Minibinder variants against peptide methionine sulfoxide reductase MsrB

The binding site on MsrB is built largely from loops, with aromatic rings and prolines set among polar and charged groups. The chemical problem is to cover this uneven nonpolar surface without crowding it or stripping water from polar groups that get no new partner. The binder is a helical minibinder of 81 residues.

Target sequence: MILQERKNKLSPQSYHITQEAGTEPPFTGPHLNEKRDGAFACVVCGQELFSSRAKYDSGSGWPSFYEPVIQDAVNVHEDMSHGMVRTEVICASCEAHLGHVFPDGPKPSGLRFCINGHALEFIPEE

Starting binder sequence: QSKLYYEMLFSSFEDALKDSKKYLKSEEVESDSALKILNYLEKEFKELIRAFKRIGDKQSKKRVKILKEWLKEVKELRRAL

Modelled complex:
């Protein structure tokens, strides 16, 4: 399926988040309370991005992970929009906007990948 | 934590406030979700105010003024529930 066809099938919320760099309101998105073992894939292209093993409760109202499944699953770059510095996280395969990373996370990485739930599809382990 | 860290948080909460206001004014809002959002934003904005006051430079003082306005918006939104 070509990428544009996948984008056309996104919910309005997932489209706004992934294609327009939106941020869902805290505590409103899916996956915040997801505790099952499994994988979190890009809602746009299906690439696996995060594992439930790396998910933790940050208290922030958004799904939080201390690392991706592999380093190359995401790309990280400076977001200078509006004259402010943020470290944006995007899907390495399709460039969907996912969220931001902060240096306040737990060991082992010290990082908090703060990811919009509407950017992710949960795939439970069977 | 560094000034850059707090600037990153400020930027993220600017977006979060914008989208939270849209949700809170929509017909889809639930009272429990609204209270959780507002309580969380109030807590985080107060923590950011303390952080920027400790830094104390000209830019950080501007951040404090903006955050105080955001707290007023949170109060108004809470009263509208």
């Amino acid at each position: 399926m070509i990428l544009q066809e996948r984008k056309n099938k996104l919910s309005p919320q997932s489209y706004h988040i992934t294609q327009e760099a939106g941020t869902e309101p805290p505590f409103t998105g899916p996956h915040l309370n997801e505790k099952r073992d499994g994988a979190f894939a890009c809602v746009v292209c299906g690439q696996e991005l995060f594992s439930s093993r790396a998910k933790y409760d940050s208290g922030s109202g958004w799904p939080s992970f201390y690392e991706p499944v592999i380093q190359d699953a995401v790309n990280v770059h400076e977001d200078m929009s509006h004259g402010m510095v943020r470290t944006e996280v995007i899907c390495a395969s399709c460039e969907a906007h996912l969220g931001h990373v902060f240096p306040d996370g737990p060991k082992p990485s010290g990082l908090r990948f703060c990811i919009n739930g509407h950017a992710l599809e949960f795939i439970p382990e069977e | 934590q560094s000034k850059l860290y707090y600037e990153m948080l400020f930027s993220s909460f600017e977006d979060a406030l914008k989208d939270s206001k849209k949700y809170l004014k929509s017909e889809e809002v639930e009272s429990d979700s609204a209270l959780k959002i507002l309580n969380y934003l109030e807590k985080e904005f107060k923590e950011l105010i303390r952080a920027f006051k400790r830094i104390g430079d000209k830019q950080s003082k501007k951040r404090v003024k903006i955050l105080k306005e955001w707290l007023k918006e949170v109060k108004e939104l809470r009263r509208a529930l």

Every complex described here is a model, and every binding outcome is a prediction drawn from those models. Each variant is made from, and compared with, the best design so far, called the template.

1. K36->Y, in binder helix 2, is predicted to impair binding severely. The lysine lies against target F27, whereas the tyrosine variant cannot be placed reliably on the target. A flexible chain may fit beside that ring more easily than a second ring does. The starting design remains the template.

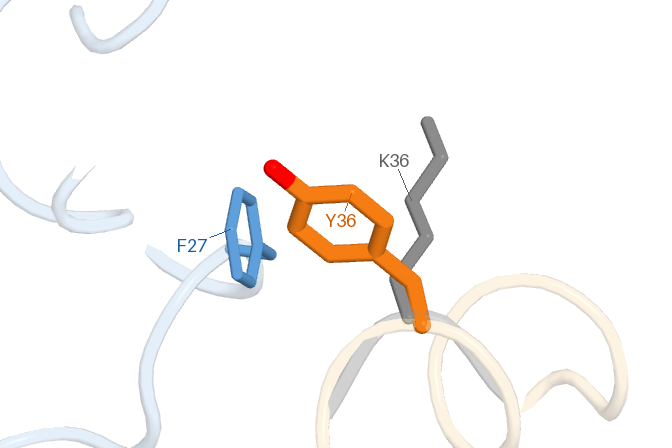
K36->Y overlaid on the template's pose near target F27, with the old side chain gray, the new one orange and the target blue. Throughout, dashed lines are the polar contacts of just the one model drawn; the description keeps to bonds found in a majority of the models.

2. With D19->R in helix 1, predicted affinity is far lower. The aspartate hydrogen-bonds to the backbone of target T23 and touches target T23 and P25; with arginine, no dependable complex emerges. The longer, oppositely charged side chain probably cannot reproduce that backbone bond, and D19 stays.

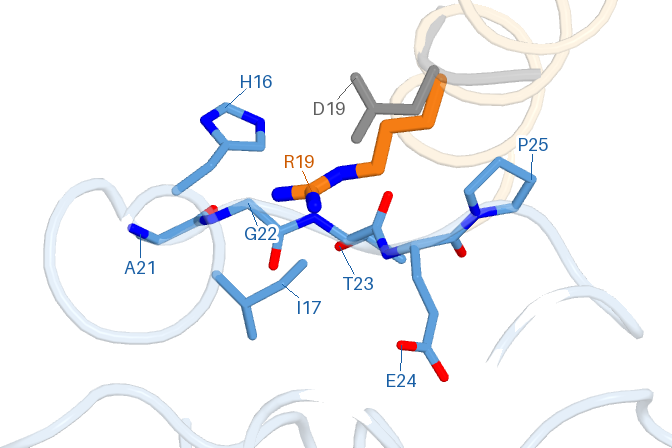
D19->R overlaid on the template's pose, with target H16, T23, E24 and P25 among the residues drawn.

3. Y5->M, early in helix 1, lowers predicted affinity. Tyrosine rests against target P103 and D104 and hydrogen-bonds to the latter. Methionine has neither the ring nor the hydroxyl, which may explain the loss, although the variant's placement is uncertain. The template keeps Y5.

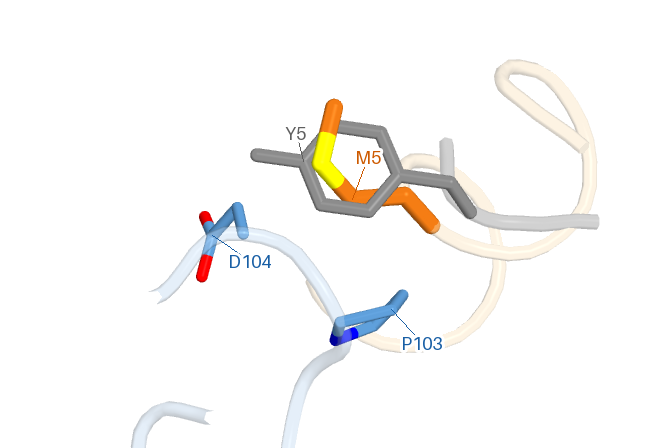
Y5->M beside target P103 and D104.

4. Y40->F in helix 2 leaves predicted affinity about the same. Phenylalanine retains the contacts with target P26, F27, S60 and W62, while giving up a hydrogen bond to the S60 backbone. This suggests that the ring matters more here than the hydroxyl. The mutation is not carried forward.

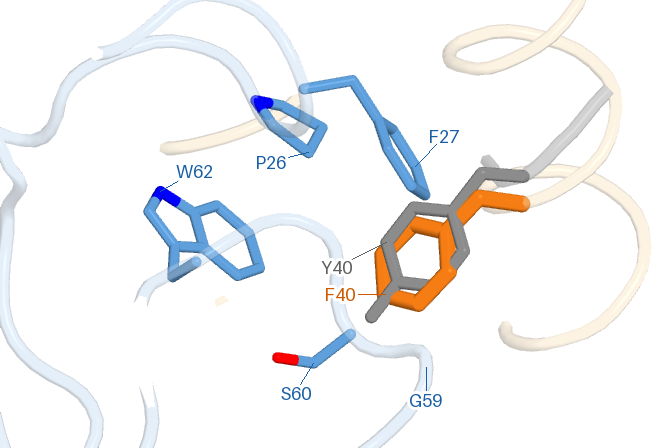
Y40->F with target P26, F27, G59, S60 and W62.

5. I37->M, also in helix 2, is predicted to have little effect on binding. Isoleucine meets target P26 and T28, and methionine meets P25 and P26. Elsewhere, binder E28 gains a hydrogen bond to target Q13, and binder L41 reaches target P26. Either aliphatic side chain seems to suit this proline-rich patch, and I37 is retained.

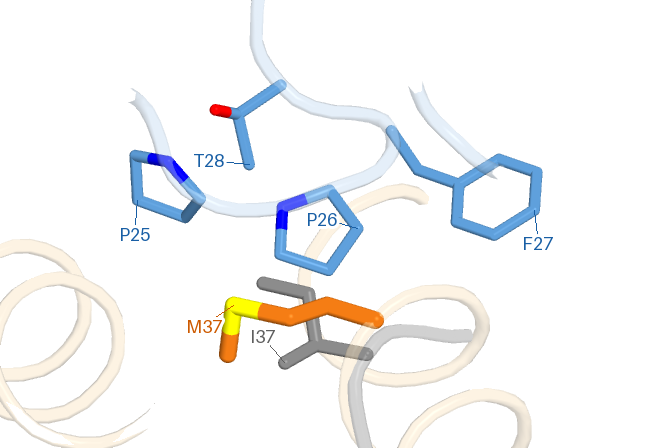
I37->M with target P25, P26, F27 and T28.

6. Predicted affinity is much lower with K36->W in helix 2. In place of the complex with lysine against target F27, there is no trustworthy binding arrangement. Together with the tyrosine result, this suggests that bulky aromatics fit the position poorly, even with an aromatic neighbor on the target. K36 stays.

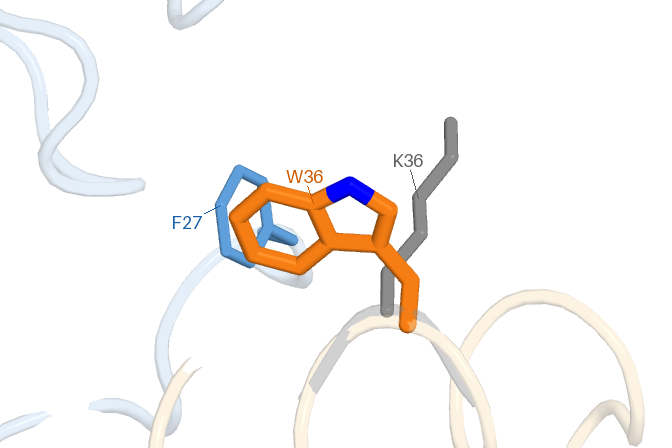
K36->W overlaid on the template's pose beside target F27.

7. Y5->K in helix 1 is predicted to impair binding greatly. Lysine could in principle pair with target D104, but the model settles on no clear binding position. As with methionine, the likely cost is the tyrosine's fit against target P103 and its hydrogen bond to D104, which a positive charge apparently cannot replace. The template is unchanged.

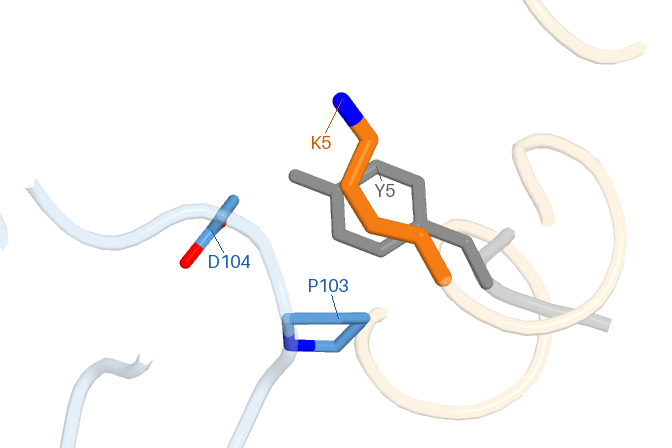
Y5->K beside target P103 and D104.

8. For F13->Y in helix 1, predicted affinity is essentially unchanged. Phenylalanine touches target W62, while tyrosine makes no persistent contact with the target. That contact therefore seems to contribute little. F13 remains in the template.

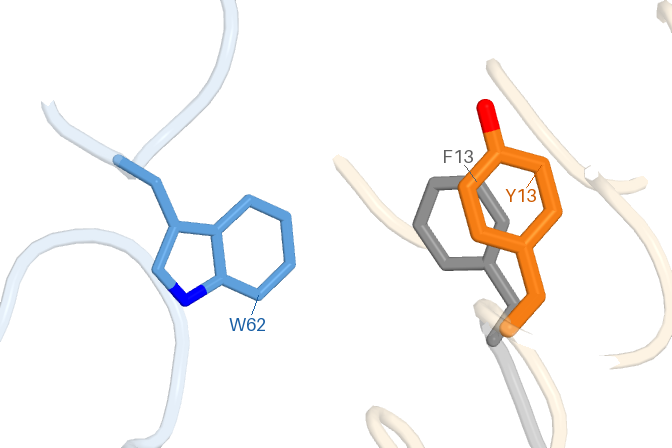
F13->Y near target W62.

9. M8->F in helix 1 sharply lowers predicted affinity. Methionine sits against target F102, and the phenylalanine variant has no reliable placement. A side chain that can bend to follow the surface may be needed where a rigid ring would crowd it. M8 is kept.

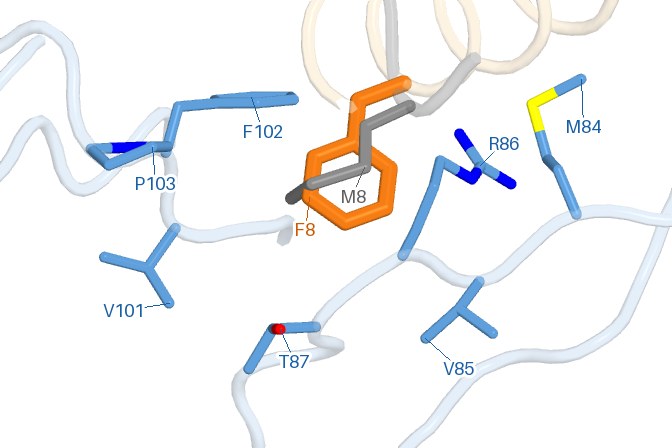
M8->F with target residues including V85, T87, F102 and P103.

10. L4->W, near the start of helix 1, is predicted to be roughly neutral for binding. The contact shifts from target V85 with leucine to target M84 with tryptophan. One nonpolar contact appears to substitute for another, and the template keeps L4.

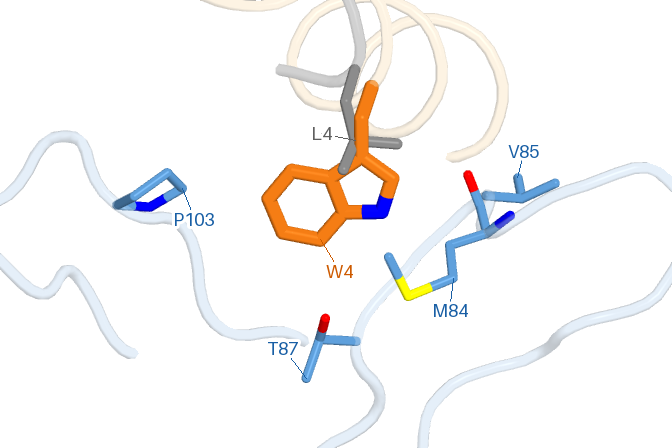
L4->W with target M84, V85, T87 and P103.

11. With S33->K in helix 2, predicted affinity is higher. Serine has no lasting contact with the target, whereas lysine reaches target T28. No salt bridge appears, so the benefit may come from the longer chain's reach more than its charge. This variant becomes the template.

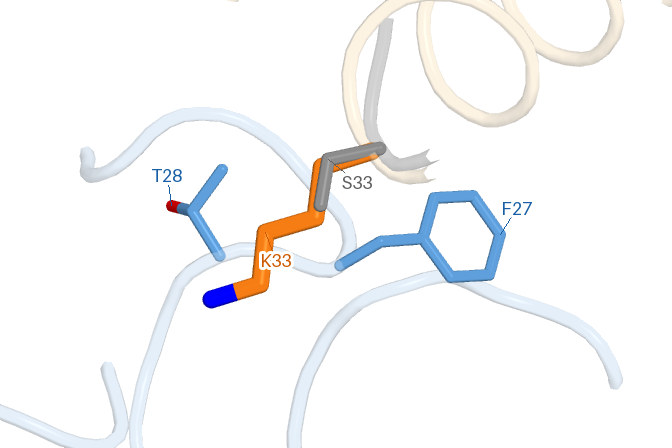
S33->K beside target F27 and T28.

12. S20->H in helix 1 is predicted to impair binding heavily. Serine only grazes target P25 and P26, and histidine leaves the binder without a well-defined position. The gap next to the prolines is perhaps too narrow for a ring, so a light contact need not mean spare room. S20 stays.

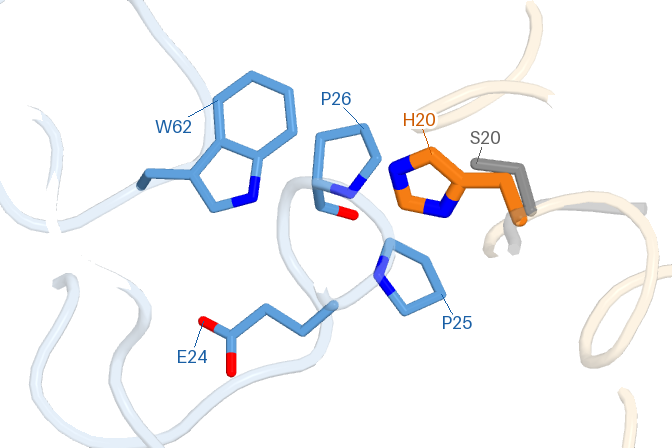
S20->H overlaid on the template's pose with target E24, P25, P26 and W62.

13. L9->E in helix 1 gives lower predicted affinity. Like leucine, glutamate touches target F102. It also forms a salt bridge with target R112, but comes close to the like charge of target D104, while binder D19 gains a hydrogen bond to target H16. Repulsion and the cost of placing a polar group against a ring plausibly outweigh the new bonds. L9 is retained.

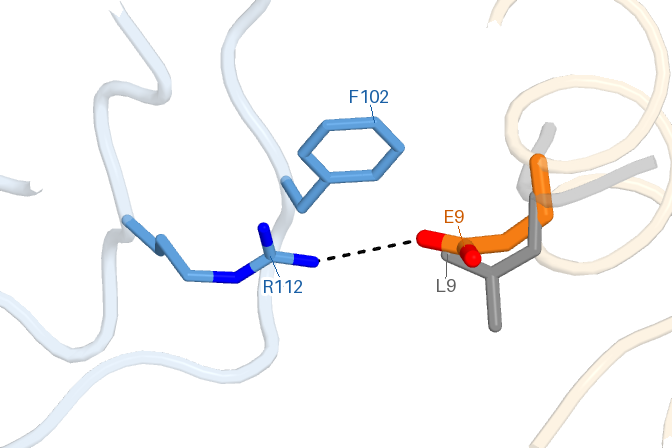
L9->E with target F102 and R112.

14. K33->T in helix 2 makes little difference to predicted affinity. Threonine touches target F27 where lysine touches T28, and the contact of binder L4 with target V85 reappears. A positive charge thus seems unnecessary at this position, where contact with either loop residue may suffice. The template keeps K33.

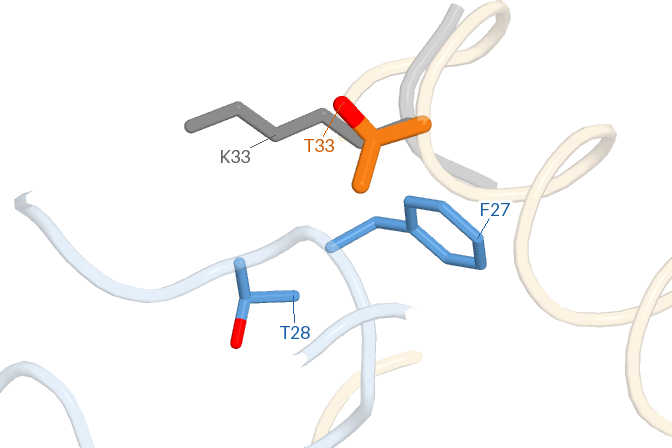
K33->T beside target F27 and T28.

15. L9->Q in helix 1 is predicted to impair binding. Glutamine still meets target F102, but binder K33 loses its contact with target T28. Since a neutral amide also fares worse than leucine, charge repulsion alone cannot explain both results at this position. The simpler inference is that target F102 favors a nonpolar partner, and L9 stays.

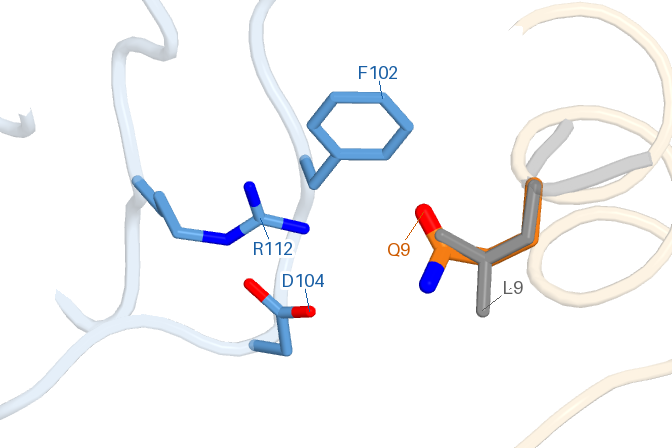
L9->Q with target F102, D104 and R112.

16. Predicted affinity is far lower for Y23->L in helix 1. Both side chains contact target P25 and T28. Binder K33 loses target T28, yet binder L4, F13 and D19 gain contacts with target V85, W62 and H16, respectively. These changes do not account for so large a drop, though a flat ring may cover the proline better than a branched chain. Y23 is kept.

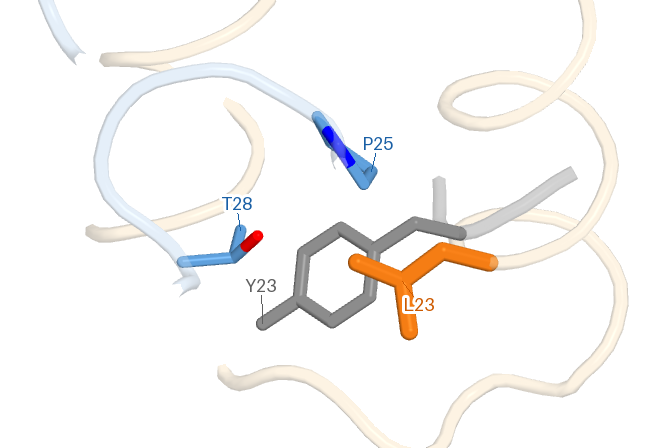
Y23->L beside target P25 and T28.

17. A16->F in helix 1 is predicted to impair binding drastically. Alanine lies directly against target W62, and the phenylalanine variant yields no convincing complex. Where a methyl group already reaches the tryptophan, a ring would probably push the helix away. The template retains A16.

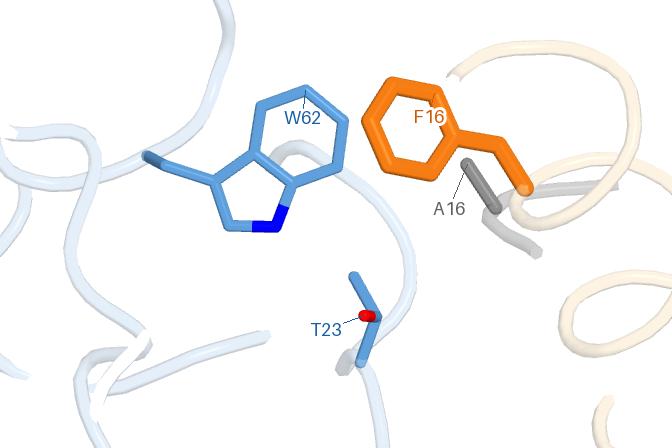
A16->F overlaid on the template's pose with target T23 and W62.

18. With S12->F in helix 1, predicted affinity is far higher. Serine merely brushes target R86 and F102, whereas phenylalanine settles among target T23, W62, H100, F102 and C114. In addition, binder F13 regains target W62, binder D19 hydrogen-bonds to target H16, and binder I37 reaches target P25. The ring appears to fill a largely aromatic pocket that serine leaves empty. This variant becomes the template.

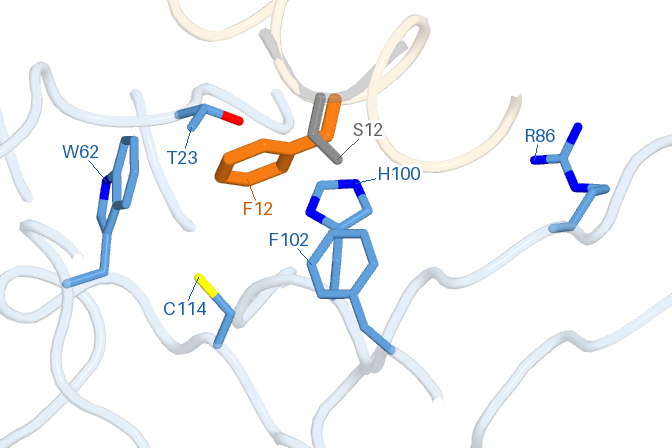
S12->F with target T23, W62, R86, H100, F102 and C114.

The best design overall carries S12->F/S33->K. Its predicted affinity is far higher than that of the starting design, and its interface is modeled with confidence.

Final binder sequence: QSKLYYEMLFSFFEDALKDSKKYLKSEEVESDKALKILNYLEKEFKELIRAFKRIGDKQSKKRVKILKEWLKEVKELRRAL

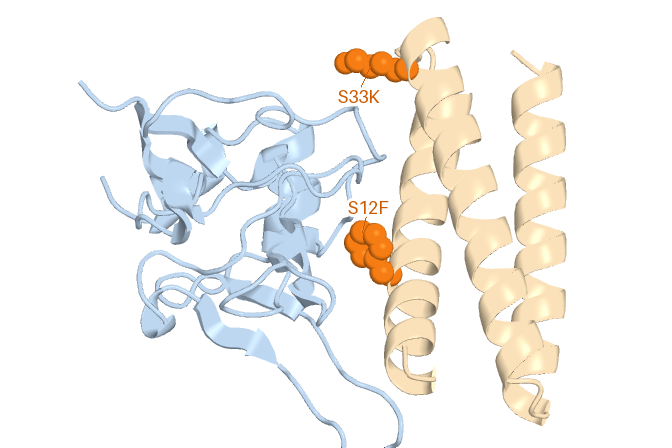
The whole final complex, with the target pale blue, the binder pale orange and the side chains from S12->F/S33->K as orange spheres.

The predictions favor a binder that anchors helix 1 with phenylalanine at position 12, in the pocket lined by target W62, H100, F102 and C114. Around this anchor they favor a flexible methionine at 8 and a nonpolar leucine at 9, both against target F102, with small residues at 16 and 20. Binder Y5 is preferred against target P103 and D104, binder D19 at the backbone of target T23, and binder Y23 over target P25 and T28.

On helix 2, the models favor covering the target loop from P25 to T28, using lysine or threonine at 33, lysine at 36, isoleucine or methionine at 37, and tyrosine or phenylalanine at 40. Binder positions 4 and 13 tolerate the replacements tried. The changes to avoid, on these predictions, are rings at 8, 16, 20 and 36, polar side chains at 9, arginine at 19, and giving up the tyrosines at 5 and 23.